Q: What are the two sequences?

A: The target, a flavin reductase like domain-containing protein from unclassified Chloroflexota, is: MPVDRDRYRALAGSFPTGVTIVTTLDASGAPRGLTTQSFVGLSTEPPLMIVAIDKSSRTLAIVREHRSFVVNFLKFGAEEVATRFASKSDDKFAGIKWKPSAAANGAPILHECVVAYAECEIVREVEAGDHWILIAGVQGGDVLGGTPLLYYRRTYAAWPDEKPAPTIS

The starting minibinder is: SEEELMEALKELEKEIESDEEMSKALKELAKEVKKAMKGESSSEELYARFRVLFAAWRKSPNRRRYMRELRRFFRAAQRFADRLEDR

The predicted pose of the binder on its target:
């Protein structure tokens, strides 16, 4: 028998993740986005990434229609932005600087909020339970560095500031 | 290069000349690019013009037809604008 909802959440929450904001462009050309932890790197050749988006999300249909999106890998310090993009606010982009991605056909790069971003184009989509899985080709991106924002058991945290292991020669 | 950007602009201009909204947005972006080449604009002003052109493109019934030339133009324009940020 499958686990119940509370058991599923306990199991899934035991896996620490980064935090992402998936951004896209709607039919009027306005920026849209949502926070998700459901990101997975998939393949090196070809370069593929996966995001899973809840069917209840207003952003899901928009991403699927635009066919392009940016995965914004949030930095530590961007917790308020993560919370805002997880909400149902109609004004998620207020006060947020962003630049349009050429490779993702205008989808927003949240360049002041990220440690890295990936510019993506949908190659396959799969309906699964209460989510859609988007498998996307990675067309571009950049690694900016810094401390990533982490998520574990419904709590934000920083990546610990550890010294590299000494080189043994 | 500035030469690559101006060449891509001409190709896009030709492709979209019958699209009134895109042509208008591209003219305004071209003005801003020329100002930026003279040090009279910023990356933020260019990004604002990029957003207007992408919005016009997204609304266009011919957007699939323009996609290749639009992408070529924006890659060149993005590289130019990014250099203005003094990374």
């Amino acid at each position: 028998m499958p686990v119940d909802r509370d058991r599923y959440r306990a199991l899934a929450g035991s896996f620490p993740t980064g935090v992402t904001i998936v951004t896209t462009l709607d039919a009027s050309g306005a920026p849209r986005g949502l926070t998700t932890q459901s990101f997975v790197g998939l393949s090196t050749e070809p370069p593929l990434m996966i995001v899973a988006i809840d069917k209840s999300s207003r952003t899901l249909a928009i991403v699927r229609e635009h066919r392009s999106f940016v995965v914004n890998f949030l930095k530590f310090g961007a917790e308020e932005v993560a919370t805002r993009f997880a909400s149902k606010s109609d004004d998620k982009f207020a006060g947020i600087k962003w630049k349009p991605s050429a490779a993702a056909n205008g989808a927003p790069i949240l360049h002041e909020c990220v440690v890295a971003y990936a510019e993506c184009e949908i190659v396959r989509e799969v309906e699964a339970g209460d989510h859609w899985i988007l498998i996307a080709g990675v067309q571009g991106g950049d690694v900016l560095g810094g401390t990533p924002l982490l998520y574990y058991r419904r709590t934000y945290a920083a990546w610990p500031d550890e010294k590299p292991a000494p080189t043994i020669s | 290069s500035e030469e690559e950007l101006m060449e891509a602009l001409k190709e896009l201009e030709k492709e979209i000349e019958s699209d009134e909204e895109m042509s208008k947005a591209l003219k305004e972006l071209a003005k801003e690019v020329k100002k930026a080449m003279k040090g009279e604009s910023s990356s933020e002003e260019l990004y604002a013009r990029f957003r207007v052109l992408f919005a016009a493109w997204r609304k266009s019934p011919n957007r699939r037809r323009y996609m290749r030339e639009l992408r070529r133009f924006f890659r060149a324009a993005q590289r130019f604008a990014d250099r203005l940020e003094d990374r």

Q: Where do they meet?

A: The binder's third and fourth helices lie against target residues L25 to G29, E65 and H66, the stretch from K97 to G106, and E121. Every structure and outcome here is a computed prediction, with nothing measured in an assay. Each round alters the binder and is compared with the incumbent, the best design so far.

Q: The first round is R58->Q. This helix 3 arginine lies against the target's D26, A27 and G29, forms a salt bridge with E65 and hydrogen-bonds to H66. Does glutamine improve predicted recognition?

A: No, predicted recognition worsens sharply, and the binder has no reliable placement. Glutamine is shorter and neutral, so it probably cannot replace the charge pairing with E65.

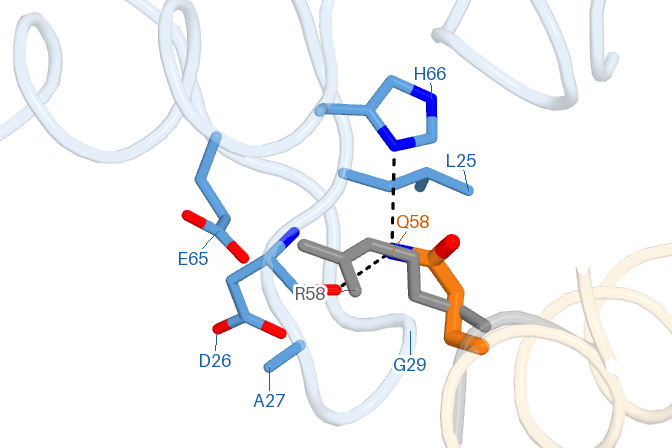
R58->Q near target D26, E65 and H66, with the old side chain gray, the new one orange and target residues blue. These views use one predicted model apiece and draw its polar contacts as dashes; some don't hold up in repeat predictions, and the text doesn't count them.

Q: Next come A55->R, E69->R and Q78->M. A55 rests on target G29; in helix 4, E69 has no stable partner and Q78 grazes target K99 to A102. True or false: these cost binding.

A: True, predicted binding falls. R55 still meets G29, R69 finds no partner, and M78 settles on K99 and P100, while binder E44 loses its salt bridge to target K97. The blame cannot be assigned to one substitution.

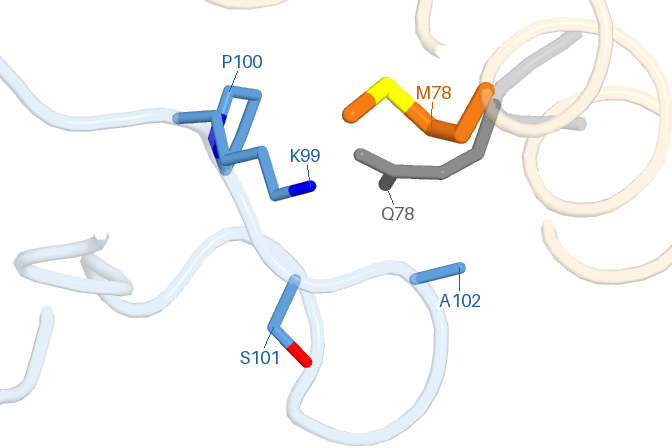
Q78->M beside target K99, P100, S101 and A102.

Q: Any binding benefit from R58->K, replacing the arginine that pairs with target E65 and H66?

A: No predicted benefit, no harm. Lysine keeps the salt bridge and hydrogen bond, and lies against A27, G29 and H66. Set beside glutamine, this suggests that a long, positive side chain is what matters.

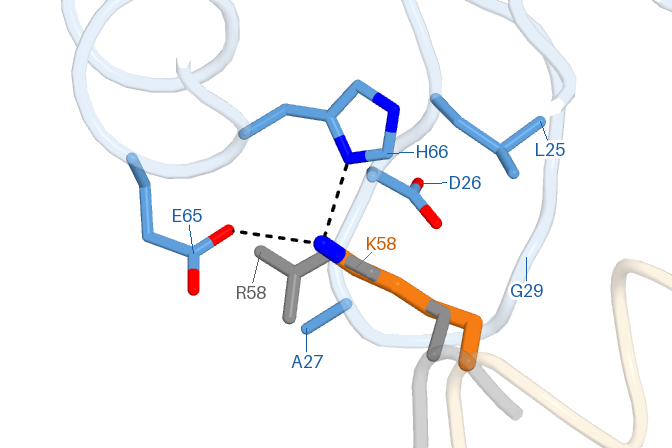
R58->K with target A27, G29, E65 and H66.

Q: In helix 3, E44 forms a salt bridge with target K97. Does E44->Q improve recognition?

A: No, modelled recognition worsens. Q44 only brushes K97. The amide is similar in size but uncharged, so weaker attraction to the lysine is the likely cause.

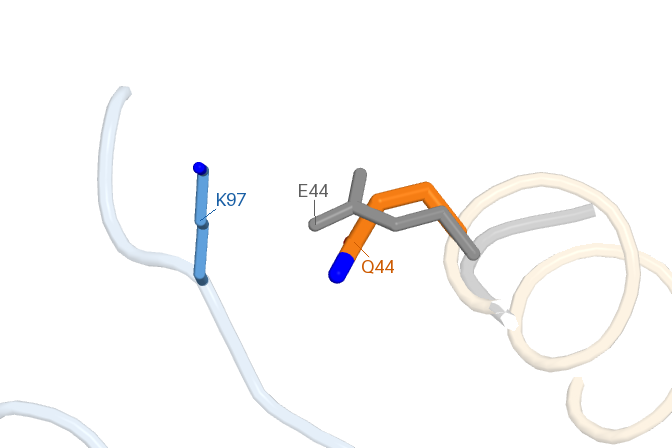
E44->Q beside target K97.

Q: K59, also in helix 3, rests against target S28. True or false: K59->R costs binding.

A: False; it gains predicted binding and joins the incumbent. R59 keeps the contact and adds a hydrogen bond to the S28 backbone. Its guanidinium group offers more hydrogen-bond donors, which may suit this loop. Elsewhere, binder Y47 reaches target H111, and E44 touches K97 without the salt bridge.

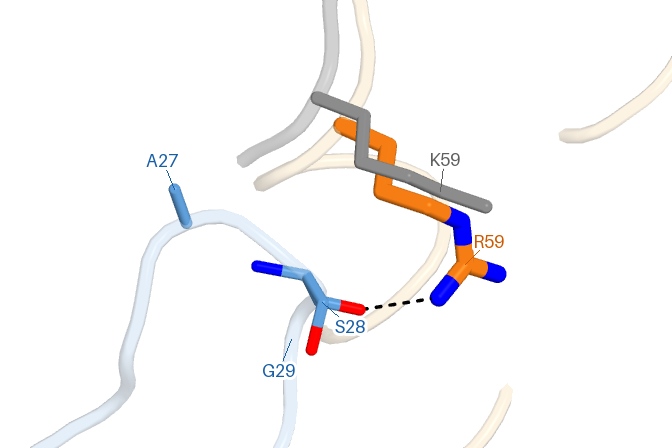
K59->R by target A27, S28 and G29.

Q: With E44 now simply touching target K97, is there any benefit from E44->D?

A: The prediction is about level, so glutamate stays. Aspartate does form a salt bridge with K97. Negative charge here may therefore matter more than that particular bridge.

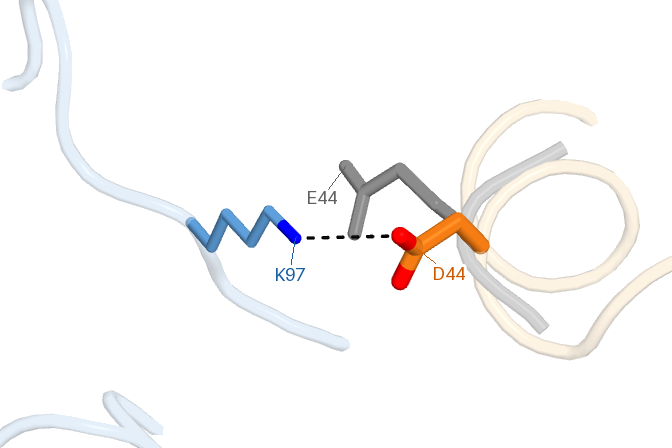
E44->D next to target K97.

Q: F54 in helix 3 covers the target's P100, N105 and G106. Does F54->Q improve recognition?

A: No, predicted recognition is far worse, with no dependable bound arrangement. Proline and glycine offer surfaces that a flat ring can cover well, and a flexible polar amide is probably a poor replacement.

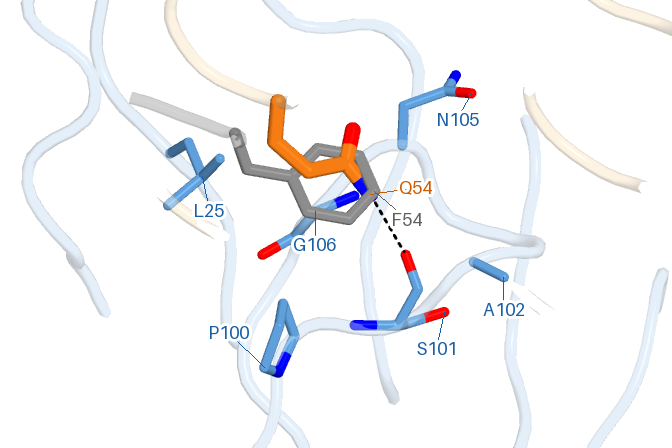
F54->Q among target P100, N105 and G106.

Q: D82 in helix 4 forms a salt bridge with target K99. True or false: D82->E costs binding.

A: False; predicted binding is retained, and the incumbent stands. The longer acid still pairs with K99, so either length seems to serve, although the binder's E44 and Y47 slip away from target K97 and H111.

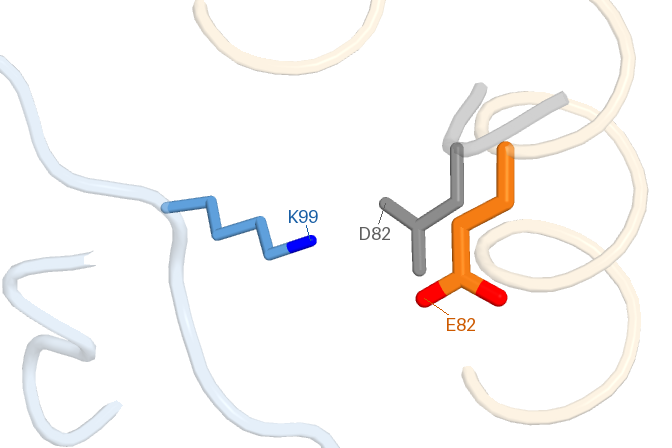
D82->E beside target K99.

Q: Now R51->Q, R71->K and F74->L. In helix 3, R51 lies on target W98 and P100 and hydrogen-bonds to the W98 backbone. In helix 4, R71 hydrogen-bonds to target N105 and pairs with E121, while F74 covers A102. Any benefit?

A: None; the set is a predicted liability. Q51 keeps the packing but loses the hydrogen bond, and K71 and L74 hardly reach their partners. Binder F54 gains contact with target S101 and A102, and the E44 salt bridge returns. The losses plausibly outweigh those gains, but no single culprit is isolated.

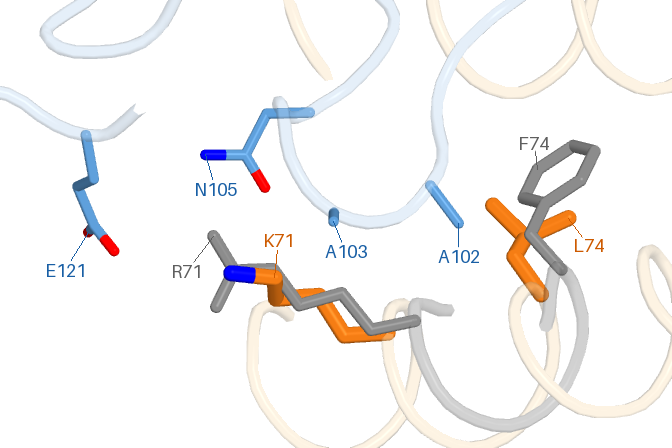
R71->K and F74->L near target A102, N105 and E121.

Q: A55 sits against target G29. Does A55->V improve recognition?

A: No, computed recognition drops steeply, and no convincing complex emerges. Valine branches close to the backbone, so it may crowd G29, and it also favors helices less than alanine does. The earlier arginine, unbranched at that point, could still meet G29.

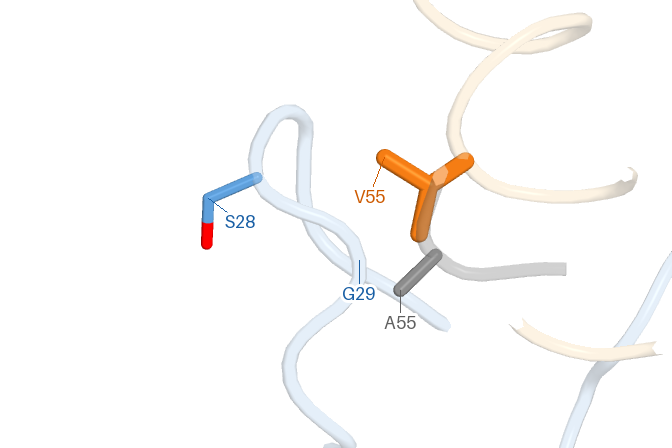
A55->V against target S28 and G29.

Q: Take E44->R, R71->V and E85->P. E44 touches target K97, R71 engages N105 and E121, and E85 in helix 4 skims H111. True or false: these cost binding.

A: True, much predicted binding is lost. R44 and P85 have no lasting target contact, and V71 loses the hydrogen bond and salt bridge. Repulsion from K97, the missing charge near E121 and proline's disruption of a helix could each contribute.

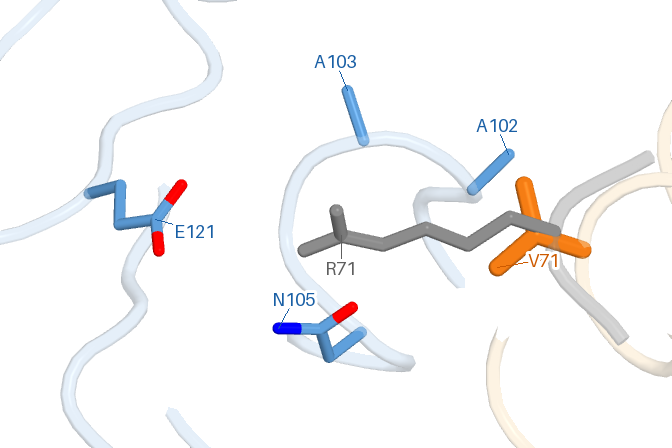
R71->V near target A102, N105 and E121.

Q: Any benefit from F54->Y, at the ring covering target P100, N105 and G106?

A: Yes, a predicted benefit, and it is carried forward. Tyrosine covers the same residues, consistent with a need for an aromatic ring. Binder R63 gains a salt bridge with target E65, and binder E85 with target K99, while Y47 shifts from H111 to P100. The hydroxyl shows no hydrogen bond to the target, so a subtle reseating may explain the gain.

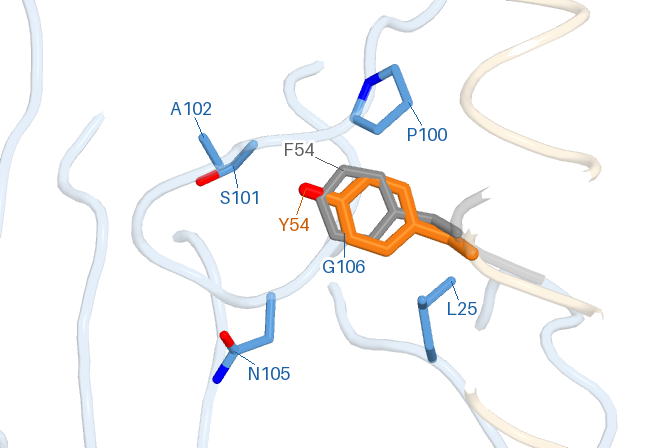
F54->Y over target P100, N105 and G106.

Q: Helix 4 takes F74->M, Q78->A and L84->V. F74 covers target A102, Q78 grazes P100 and A102, and L84 has no regular partner. Does recognition improve?

A: Yes, predicted recognition improves, and all three enter the incumbent. M74 keeps the A102 contact, A78 just skims it, and V84 stays clear. Binder Y47 leaves P100, and the E85 salt bridge disappears. These contacts do not explain the gain, and no substitution can be credited alone.

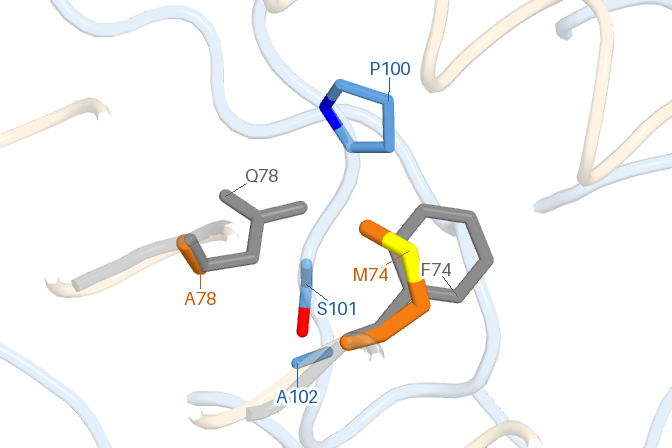
Q78->A and F74->M near target P100, S101 and A102.

Q: Consider R51->A, R58->I and R71->K. R51 holds target W98 and P100; R58 bonds to the D26 backbone, E65 and H66; R71 engages N105 and E121. True or false: these cost binding.

A: True, predicted binding falls heavily. A51 and K71 scarcely touch the target. I58 lies against L25, A27 and H66 but makes no polar bonds, and binder R63 loses its salt bridge to E65. Shedding polar anchors across the site is the probable cause.

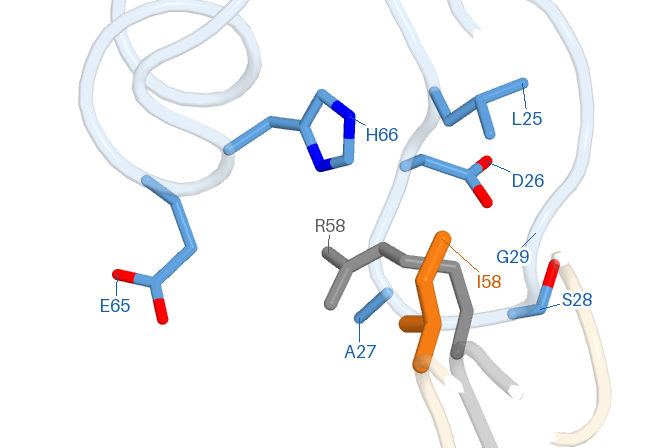
R58->I among target L25, A27, E65 and H66.

Q: Any benefit from R71->K alone, where arginine bonds to target N105 and E121?

A: Neither benefit nor harm is predicted, and arginine stays. Lysine keeps both interactions. This suggests that its weak contacts in the combined rounds depend on the other changes in those designs.

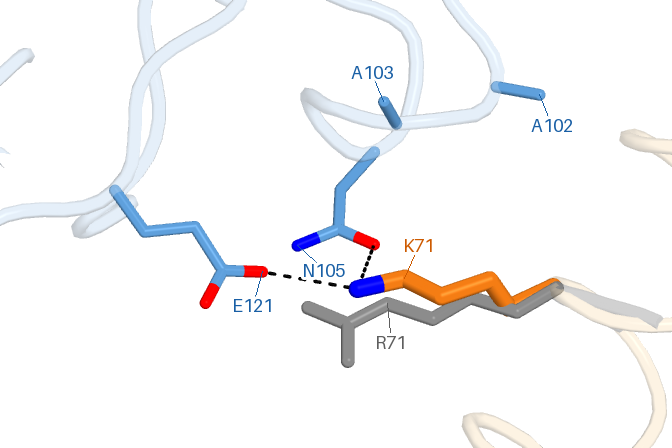
R71->K with target N105 and E121.

Q: Which design is best overall?

A: The one carrying K59->R, F54->Y, F74->M, Q78->A and L84->V. It has a confidently modelled interface and far better predicted binding than the start. Its sequence is: SEEELMEALKELEKEIESDEEMSKALKELAKEVKKAMKGESSSEELYARFRVLYAAWRRSPNRRRYMRELRRFMRAAARFADRVEDR

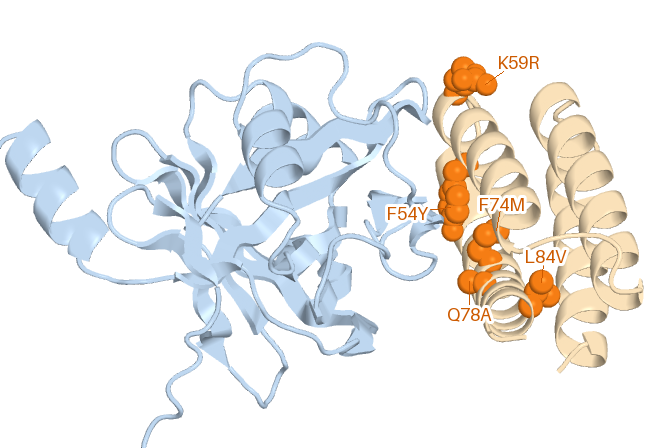
The final complex, with the target pale blue, the binder pale orange and side chains that differ from the start as orange spheres.

Q: What does this target want from a binder?

A: The predictions favor an aromatic ring at binder position 54, tyrosine ahead of phenylalanine, over target P100, N105 and G106. They favor arginine or lysine at 58, facing E65 and H66, and at 71, facing N105 and E121. Arginine at 59 suits the S28 backbone, alanine at 55 suits G29, and either acid serves at 44 and 82, near K97 and K99.

The best design also places R51 on target W98, M74 on A102 and R63 by E65, with Y47, F50 and W57 against K99, P100 and H66 respectively, though none of these is tested alone. The predictions argue against glutamine at 44, 54 or 58, valine at 55, and giving up several polar anchors at once.